# Nanobody substitutions against arsenate reductase

The target is arsenate reductase from Cytophagales.

Target sequence: MFELGKNEIKFLYNSTKLEDREAYAYVLTLHKHIVNELDIAKNEMTPTQFSELARRLDVSIIDLFDKKSEYFKDNIEGKDIAETDLLTILVKEKSALRTPILITEDGAKVIAYPRDTIKMDMDFNGTNGEI

Starting nanobody, numbered sequentially rather than by an antibody scheme: EVQLVESGGGLVQPGGSLTLSCAASGSTSNILLMAWYRQAPGKKRELVAGIYRDGITIYADSVKGRFTISRDNAKNSVYLQMNSLRAEDTAVYYCAVTLYSRQSQAHWGQGTLVTVSS

This is the structural model for those sequences.
């Protein structure tokens, strides 16, 4: 999943989310990059892959969650949940993951707004910064 | 191998209408997104509108309410109806498609020029 070629980026998204579909269309304007998309609505991720994602984002496992989602508010927020259990939840509850995420050779970044992907084409050093 | 042929560009007065067409041929069995982008001189290419295989549409804010995208899956064709055209809509318009694939890269047409001028 995280092995990328030269100028390759991985676009991790959830096709059930309209914002992620909009971001996908904007990502196509990154014609200087090869875009390798992964739709989590159609593909399973493992606990190990979520752990690696957190490492590349430089965040804790709980920060992988969309803290504005109903699932997080109802089931996670304010509870003392072990990281191994959080990973299990992420495998099971795809809507709880923060998406979309751009993954590069050097790291990863959550895209807060679909139009921010346009600015990626201006950064030729492959930065993992938020757009 | 996907080949894209755009048509329908031209010169039109402000407030006028145009319909752009794009036909995809070749290895088209798994087309996911069909979209129109545009590029004015000195500007970056920008999304105009897109339509997913399941019928979900997306539009740039600058064209909402004026442009309508549609697709004909049997013909592997996408259409952009452009109404209430403005000078700022002047650009080369590019058709693009992506396929269901692990390594997704957009396939681009050659572009069709739309000029909005009085």
């Amino acid at each position: 999943m995280f092995e990328l070629g030269k100028n390759e980026i991985k676009f991790l998204y959830n096709s059930t989310k309209l914002e992620d579909r909009e971001a996908y269309a904007y990502v196509l304007t990154l014609h200087k990059h090869i875009v390798n998309e992964l739709d989590i609505a159609k593909n399973e991720m493992t606990p190990t892959q979520f752990s690696e994602l957190a490492r590349r984002l430089d965040v804790s496992i709980i920060d992988l969650f969309d803290k504005k989602s109903e699932y997080f508010k109802d089931n996670i927020e304010g509870k003392d949940i072990a990281e191994t259990d959080l990973l299990t939840i992420l495998v099971k509850e795809k809507s709880a993951l923060r998406t979309p995420i751009l993954i590069t050779e050097d790291g990863a970044k959550v895209i807060a707004y679909p139009r921010d992907t346009i600015k990626m084409d201006m950064d030729f050093n492959g930065t993992n910064g938020e757009i | 191998e996907v080949q894209l042929v755009e048509s329908g560009g031209g010169l039109v007065q402000p407030g006028g209408s145009l319909t752009l067409s794009c036909a995809a041929s070749g290895s088209t069995s798994n087309i996911l997104l069909m979209a129109w982008y545009r590029q004015a001189p000195g500007k970056k290419r920008e999304l105009v509108a897109g339509i997913y295989r399941d019928g979900i549409t997306i539009y740039a804010d600058s064209v909402k309410g004026r442009f309508t995208i549609s697709r004909d899956n049997a013909k592997n064709s996408v259409y952009l109806q452009m109404n209430s055209l403005r000078a700022e809509d002047t650009a080369v318009y590019y058709c693009a498609v992506t396929l269901y694939s692990r390594q997704s890269q957009a396939h681009w047409g050659q572009g069709t020029l739309v000029t909005v001028s009085s």

Every structure here is modelled, and every effect on binding is predicted from those models, not measured.

## Round 1: p.Arg102Ala

We begin in CDR3 with p.Arg102Ala, which is predicted to impair binding. The arginine only grazes the target's Asn36 and Glu37, yet with alanine the binder cannot be placed reliably. Such light contacts hardly explain the result. The starting design remains our baseline.

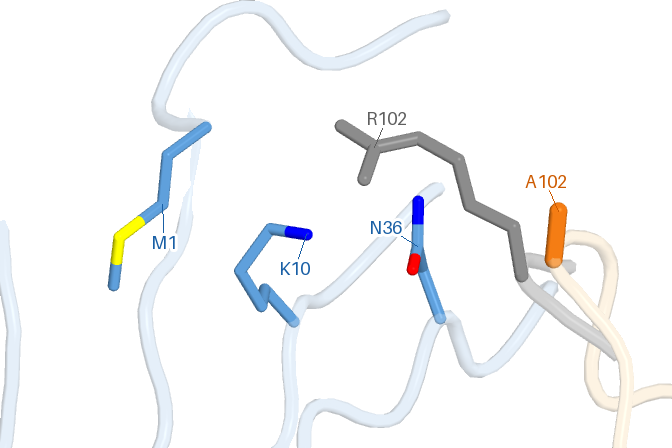
Here p.Arg102Ala is overlaid on the earlier pose, with the old side chain gray, the new one orange, and target Met1, Lys10 and Asn36 blue. These views use one predicted model apiece and draw its polar contacts as dashes; a bond that most other predictions lack is treated as absent in the text.

## Round 2: p.Ile56Phe

In CDR2, p.Ile56Phe ranks far worse. The isoleucine rests against Arg21, on a target helix, while the variant finds no convincing pose. Both side chains are hydrophobic, so perhaps the larger, rigid ring is simply a poor fit. We keep isoleucine.

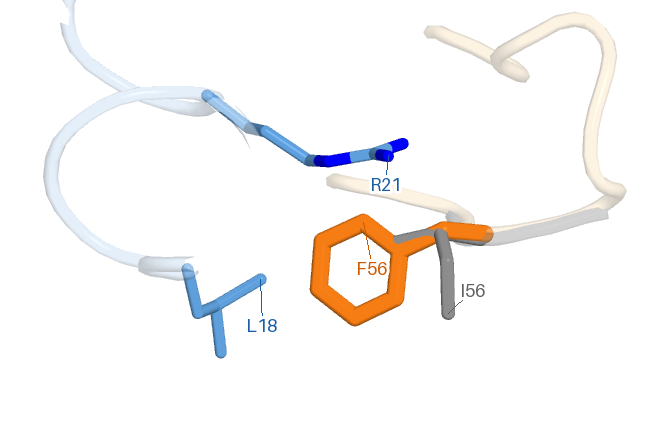
We see p.Ile56Phe on the earlier pose, beside target Leu18 and Arg21.

## Round 3: p.Tyr52Arg/p.Tyr100Phe

Pairing p.Tyr52Arg in CDR2 with p.Tyr100Phe in CDR3 gives a much poorer predicted binder. In the baseline, Tyr52 lies against target Arg21 and Tyr24 and hydrogen-bonds to the Arg21 backbone, while Tyr100 bonds to target Lys42.

The variant has no dependable pose. A positive charge near Arg21 could be unwelcome, and so could losing the Tyr100 hydroxyl. We cannot separate the two, and keep neither substitution.

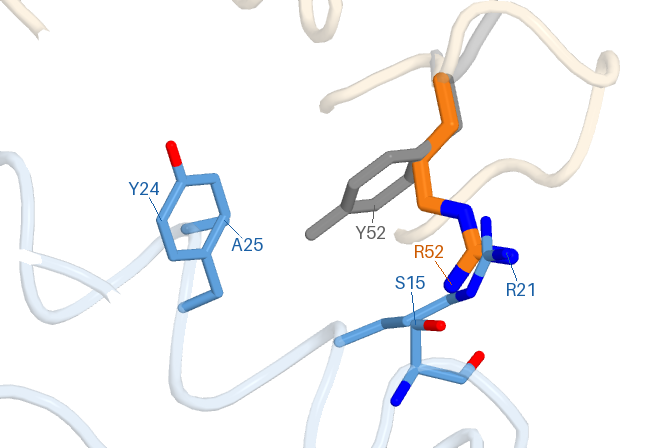
This overlay on the earlier pose shows p.Tyr52Arg with target Arg21, Tyr24 and Ala25.

## Round 4: p.Tyr52His/p.Leu99Phe

Next, p.Tyr52His/p.Leu99Phe is predicted to impair binding severely, and we set it aside. Histidine is aromatic but shorter than tyrosine, so it may not reach the target's Arg21 backbone. Leu99, in CDR3, has no consistent target contact, though it could influence the loop's shape. With the pose unresolved, either substitution could be responsible.

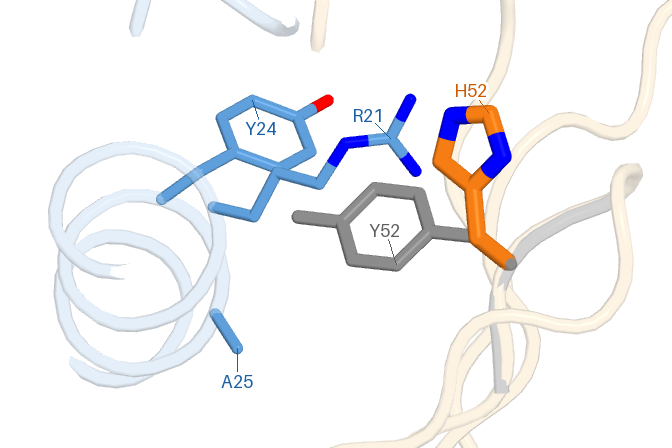
Target Arg21, Tyr24 and Ala25 accompany p.Tyr52His, placed on the earlier pose.

## Round 5: p.Thr98Tyr

With p.Thr98Tyr in CDR3, the design ranks worse. The compact threonine sits against target Leu28. The variant's placement is uncertain, but a reasonable inference is that a tyrosine ring needs more room than this helix face offers. The baseline stands.

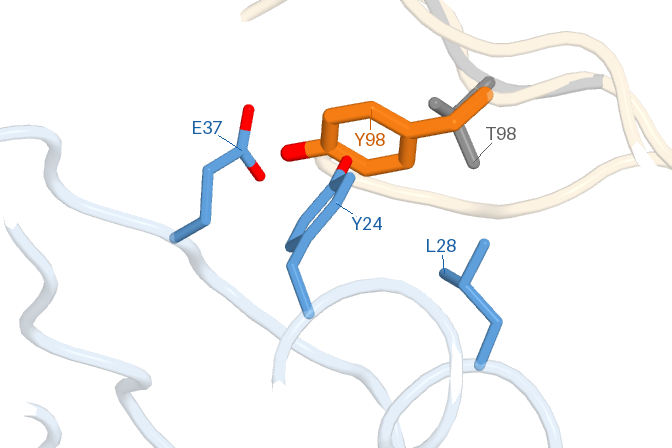
On the earlier pose, p.Thr98Tyr appears with target Tyr24, Leu28 and Glu37.

## Round 6: p.Ile58Gln

Back in CDR2, p.Ile58Gln makes a far poorer predicted binder. Ile58 leans on target Glu22, and no reliable pose emerges for its replacement. Remember that glutamate has a hydrocarbon stem as well as a charged tip, which may be why a branched, nonpolar neighbour suits it. Isoleucine stays.

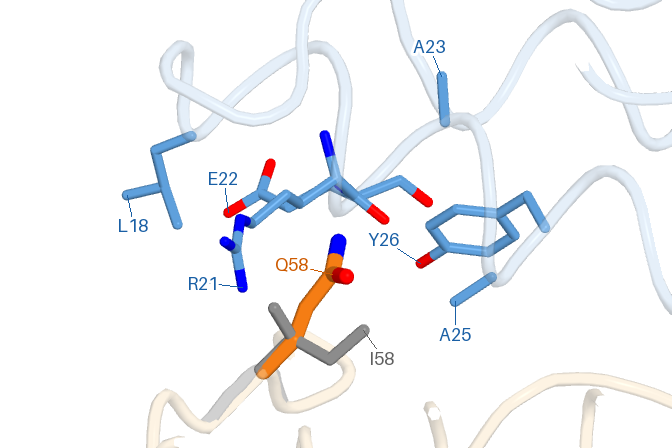
Here p.Ile58Gln is set on the earlier pose among target residues including Arg21, Glu22 and Ala25.

## Round 7: p.Ser104Tyr

The CDR3 substitution p.Ser104Tyr ranks much worse. Ser104 pairs backbone to backbone with Val35 on a target strand, and hydrogen-bonds to target Tyr24 and Glu37. Backbone pairing holds chains close together, so a bulky ring probably has nowhere to go, although there is no trustworthy pose to check. We retain serine.

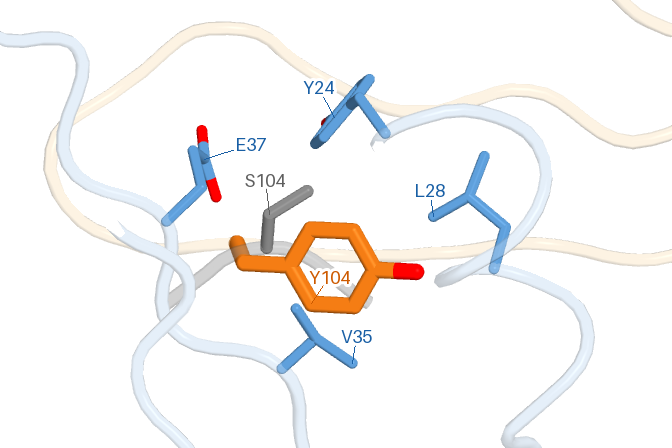
Target Tyr24, Leu28, Val35 and Glu37 frame p.Ser104Tyr on the earlier pose.

## Round 8: p.Leu32Lys

In CDR1, p.Leu32Lys is predicted to improve binding greatly. Leucine offers only packing against target Tyr24. Lysine preserves that and adds a hydrogen bond to target Tyr13 and a salt bridge to Glu37. Meanwhile, the binder's Ser104 loses its bond to Tyr24 and settles against target Val35.

The likely lesson is that lysine does two jobs: its carbon chain covers the ring, and its amine reaches polar partners that leucine cannot engage. This becomes the baseline.

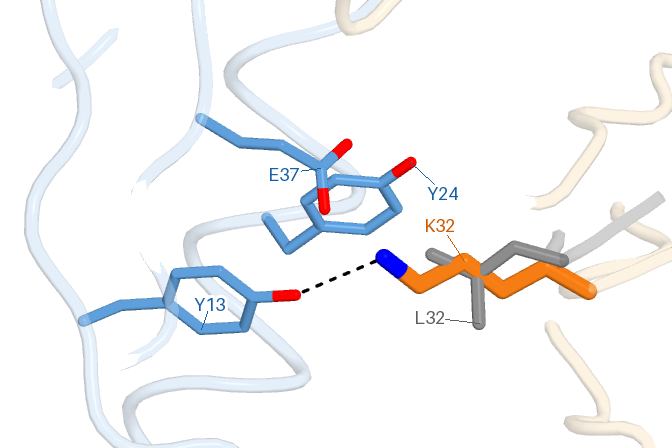
We see p.Leu32Lys with target Tyr13, Tyr24 and Glu37.

## Round 9: p.Ala106Leu

Predicted binding is essentially unchanged by p.Ala106Leu in CDR3. Alanine just brushes target Leu28, whereas leucine presses against it. Among other shifts, binder Gln103 gains a hydrogen bond to target Glu8, while binder Thr98 loses the one it now makes to target Tyr24. Extra contact need not bring a net gain, and alanine stays.

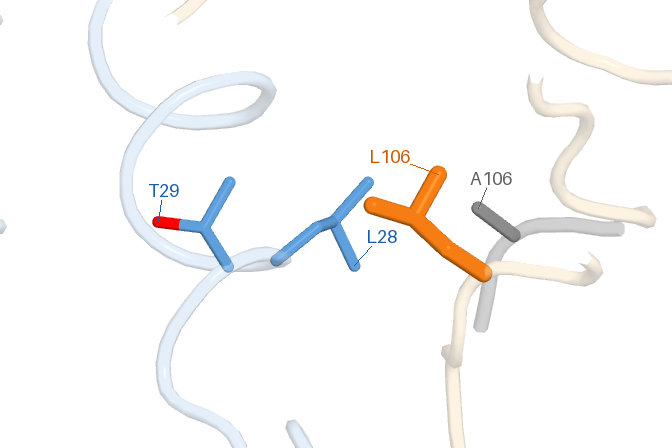
This view shows p.Ala106Leu beside target Leu28 and Thr29.

## Round 10: p.Ser104Gly

Removing a side chain with p.Ser104Gly leaves the ranking about level. Serine's hydrogen bonds to target Val35 and Glu37 give way to glancing contacts, and binder Lys32 and Arg102 each lose a hydrogen bond too. A salt bridge from binder Asp61 to target Arg115 appears and may compensate.

Set beside the tyrosine result, this suggests that smallness matters more here than the hydroxyl. We continue with serine.

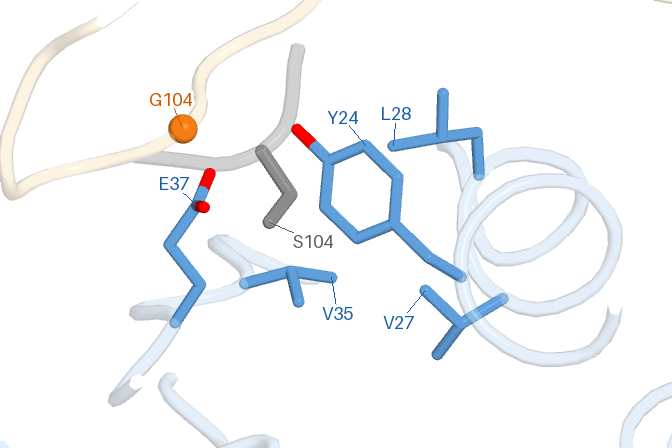
Here is p.Ser104Gly with target Tyr24, Leu28, Val35 and Glu37.

## Round 11: p.Asp54Gln/p.Gln103Tyr

The combination p.Asp54Gln/p.Gln103Tyr is a poorer predicted binder. In CDR2, neutral glutamine gives up Asp54's salt bridge to target Arg21 and finds no lasting partner. In CDR3, tyrosine maintains Gln103's contact with target Ile34 and extends to Asn36. The lost charge pair may outweigh the added packing, but neither substitution is tested alone. Both are dropped.

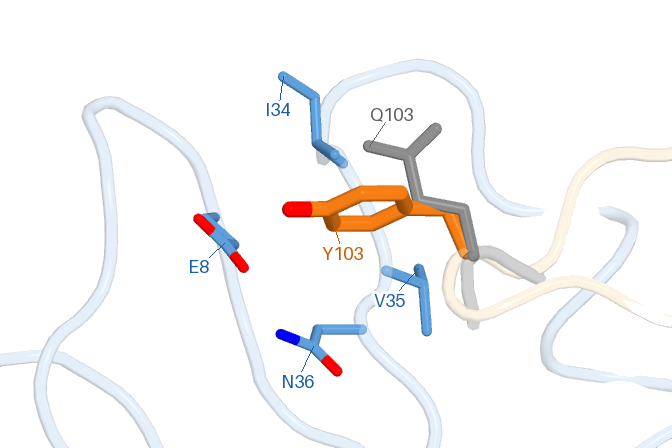
The close-up shows p.Gln103Tyr with target Glu8, Ile34, Val35 and Asn36.

## Round 12: p.Tyr52Lys/p.Ile58Leu

Two CDR2 substitutions, p.Tyr52Lys/p.Ile58Leu, together rank far worse, and the pose becomes uncertain. Lysine removes the ring that lies against target Arg21 and Tyr24, and its charge may repel the arginine. Leucine moves the branch point of the side chain that meets target Glu22. Either could disturb the fit, and the baseline holds.

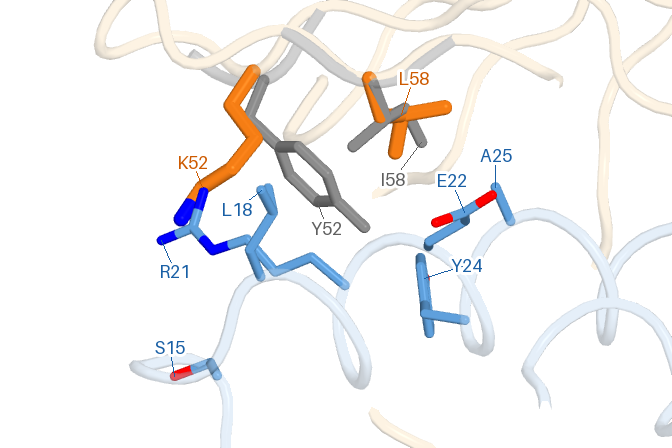
Overlaid on the earlier pose, p.Tyr52Lys/p.Ile58Leu appears with target Arg21, Glu22, Tyr24 and Ala25.

## Round 13: p.Arg102Lys/p.Gln105Lys

In CDR3, p.Arg102Lys/p.Gln105Lys yields a better predicted binder. Lys102 makes the same backbone hydrogen bond to target Glu37 as arginine does in the baseline, and Lys105 skims target Leu28 just as glutamine does. The contacts therefore leave the gain unexplained, and we cannot credit either lysine alone. Both enter the baseline.

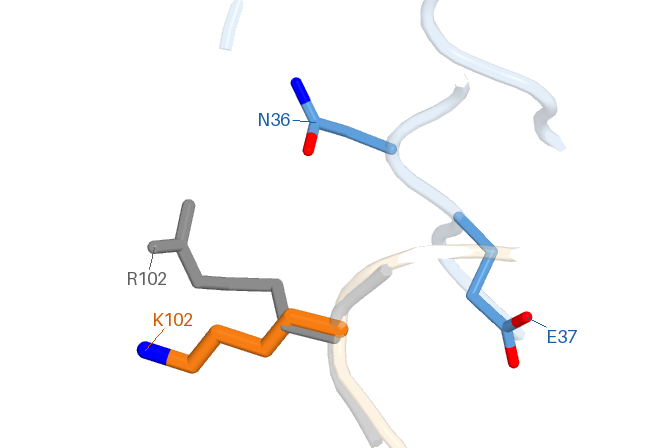
Target Asn36 and Glu37 are drawn beside p.Arg102Lys.

## Round 14: p.Thr98Met

Now p.Thr98Met is predicted to impair binding. Both residues fit against target Tyr24 and Leu28, but methionine lacks the hydroxyl with which threonine bonds to Tyr24. Gains elsewhere, including a hydrogen bond from binder Lys32 to that tyrosine, apparently do not offset the missing hydroxyl or the extra bulk. We do not adopt it.

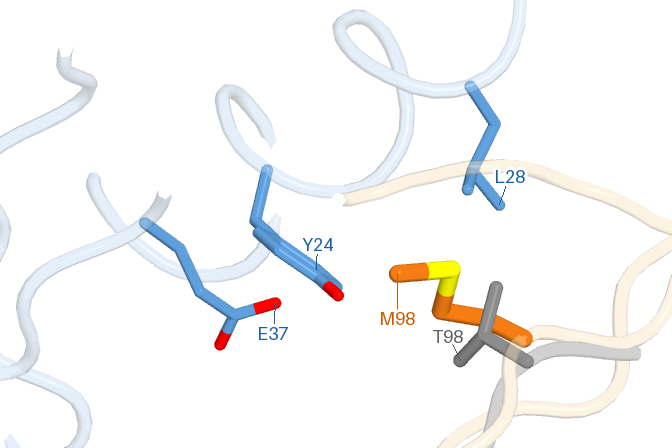
We see p.Thr98Met with target Tyr24, Leu28 and Glu37.

## Round 15: p.Lys105Ile

With p.Lys105Ile, the design ranks about the same. Isoleucine, like lysine, makes only faint contact with target Leu28. A positive charge thus seems unnecessary at this CDR3 position, and a hydrophobic side chain finds nothing extra to grip. Lysine remains.

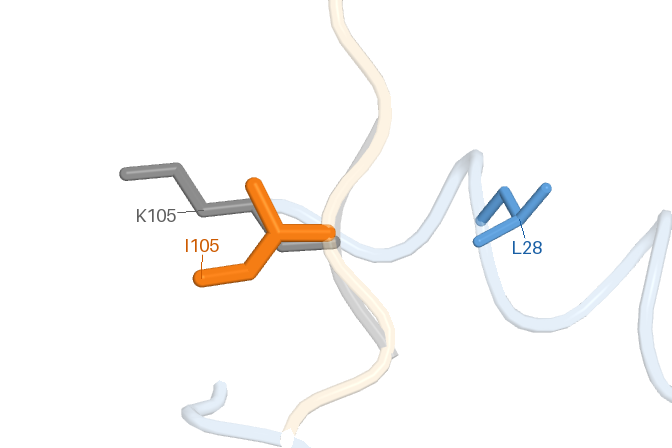
Here p.Lys105Ile appears next to target Leu28.

## Round 16: p.Thr98Ser

Trimming a methyl group with p.Thr98Ser is predicted to improve binding. Serine retains the hydrogen bond to target Tyr24 and the packing against Tyr24 and Leu28. Elsewhere, binder Lys44, Ser104 and Trp108 gain packing against target Met122, Tyr24 and Thr29, respectively.

A smaller hydroxyl-bearing residue may let the surfaces settle closer, which would also fit the poorer results for tyrosine and methionine. Serine joins the baseline.

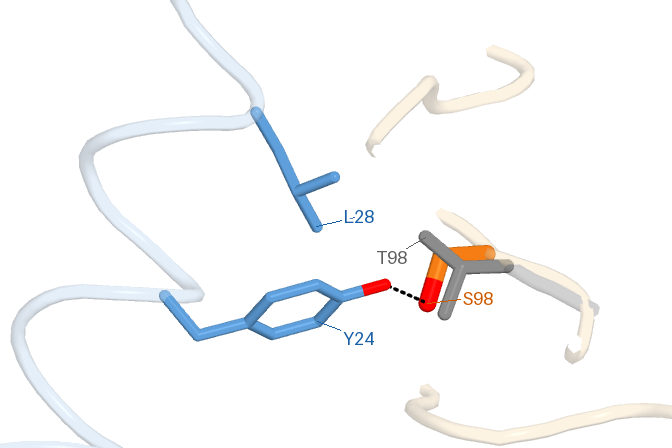
This view shows p.Thr98Ser with target Tyr24 and Leu28.

## Round 17: p.Tyr52Ile

On its own, p.Tyr52Ile gives a much poorer predicted binder. The hydrogen bond to the target's Arg21 backbone disappears, as does the packing against Arg21 and Tyr24. The binder adopts a different pose, with isoleucine against target Ala25. Here position 52 is isolated, and hydrophobicity alone appears insufficient. We keep tyrosine.

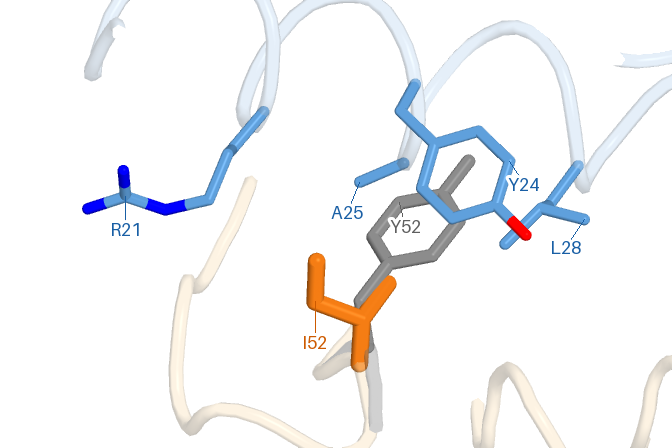
With the old binder laid onto the new pose, p.Tyr52Ile is shown among target Arg21, Tyr24, Ala25 and Leu28.

## Round 18: p.Leu33Ile/p.Tyr52Asn

The pair p.Leu33Ile/p.Tyr52Asn ranks far worse and cannot be positioned with confidence. Leu33, in CDR1, nestles against target Tyr24 and Ala25, where isoleucine's branching may fit less well. Asparagine can hydrogen-bond but lacks tyrosine's ring and reach. Losing Tyr52 is a plausible cause, though the effects are not separated. Neither substitution is kept.

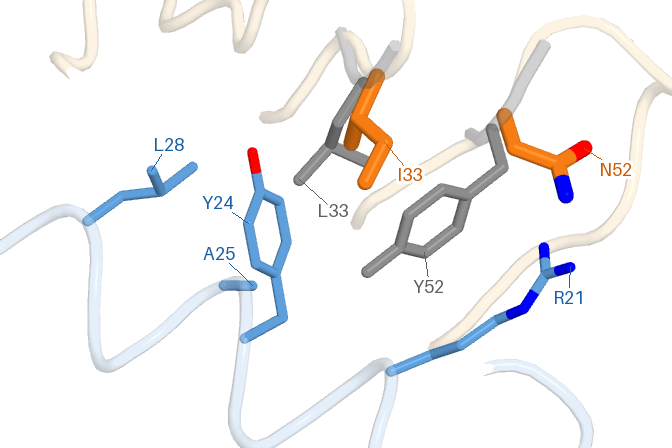
On the earlier pose, p.Leu33Ile/p.Tyr52Asn is drawn with target Arg21, Tyr24, Ala25 and Leu28.

## What this target wants from a binder

The best design overall carries p.Leu32Lys/p.Thr98Ser/p.Arg102Lys/p.Gln105Lys. It is a far better predicted binder than the start, with a confidently modelled interface.

Final sequence: EVQLVESGGGLVQPGGSLTLSCAASGSTSNIKLMAWYRQAPGKKRELVAGIYRDGITIYADSVKGRFTISRDNAKNSVYLQMNSLRAEDTAVYYCAVSLYSKQSKAHWGQGTLVTVSS

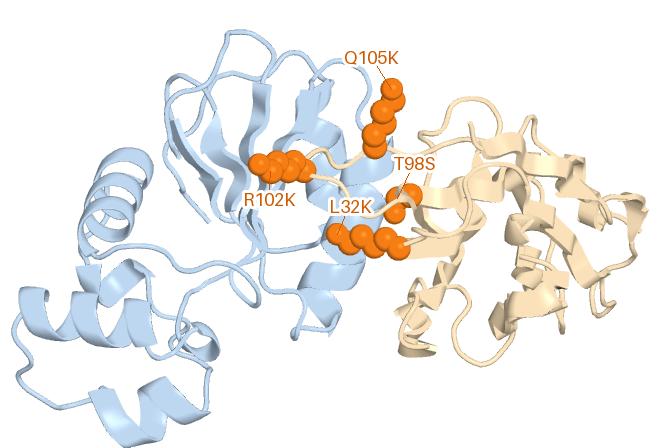
The whole final complex has the target in pale blue, the binder in pale orange, and the side chains that differ from the start as orange spheres.

The predictions favor a binder that surrounds the target's Tyr24 while engaging the nearby strands. At binder position 32, that means lysine, which lies along Tyr24 and reaches target Tyr13 and Glu37. At 98, it means a small side chain with a hydroxyl, preferably serine.

Around target Arg21 and Glu22, they favor keeping the binder's Tyr52, Ile56 and Ile58, and probably the negative charge of Asp54. Binder Leu33 and the framework residues Tyr37, Lys44, Leu47 and Trp108 extend the modelled interface, though none is varied alone.

Along the target strand from Ile34 to Glu37, they favor a small residue at binder position 104. Lysines at 102 and 105 are favored as a pair, although 105 also accepts isoleucine, just as 106 accepts leucine.

What the predictions argue against is bulk at binder positions 98 and 104, phenylalanine at 56, glutamine at 58, alanine at 102, and giving up the tyrosine at 52.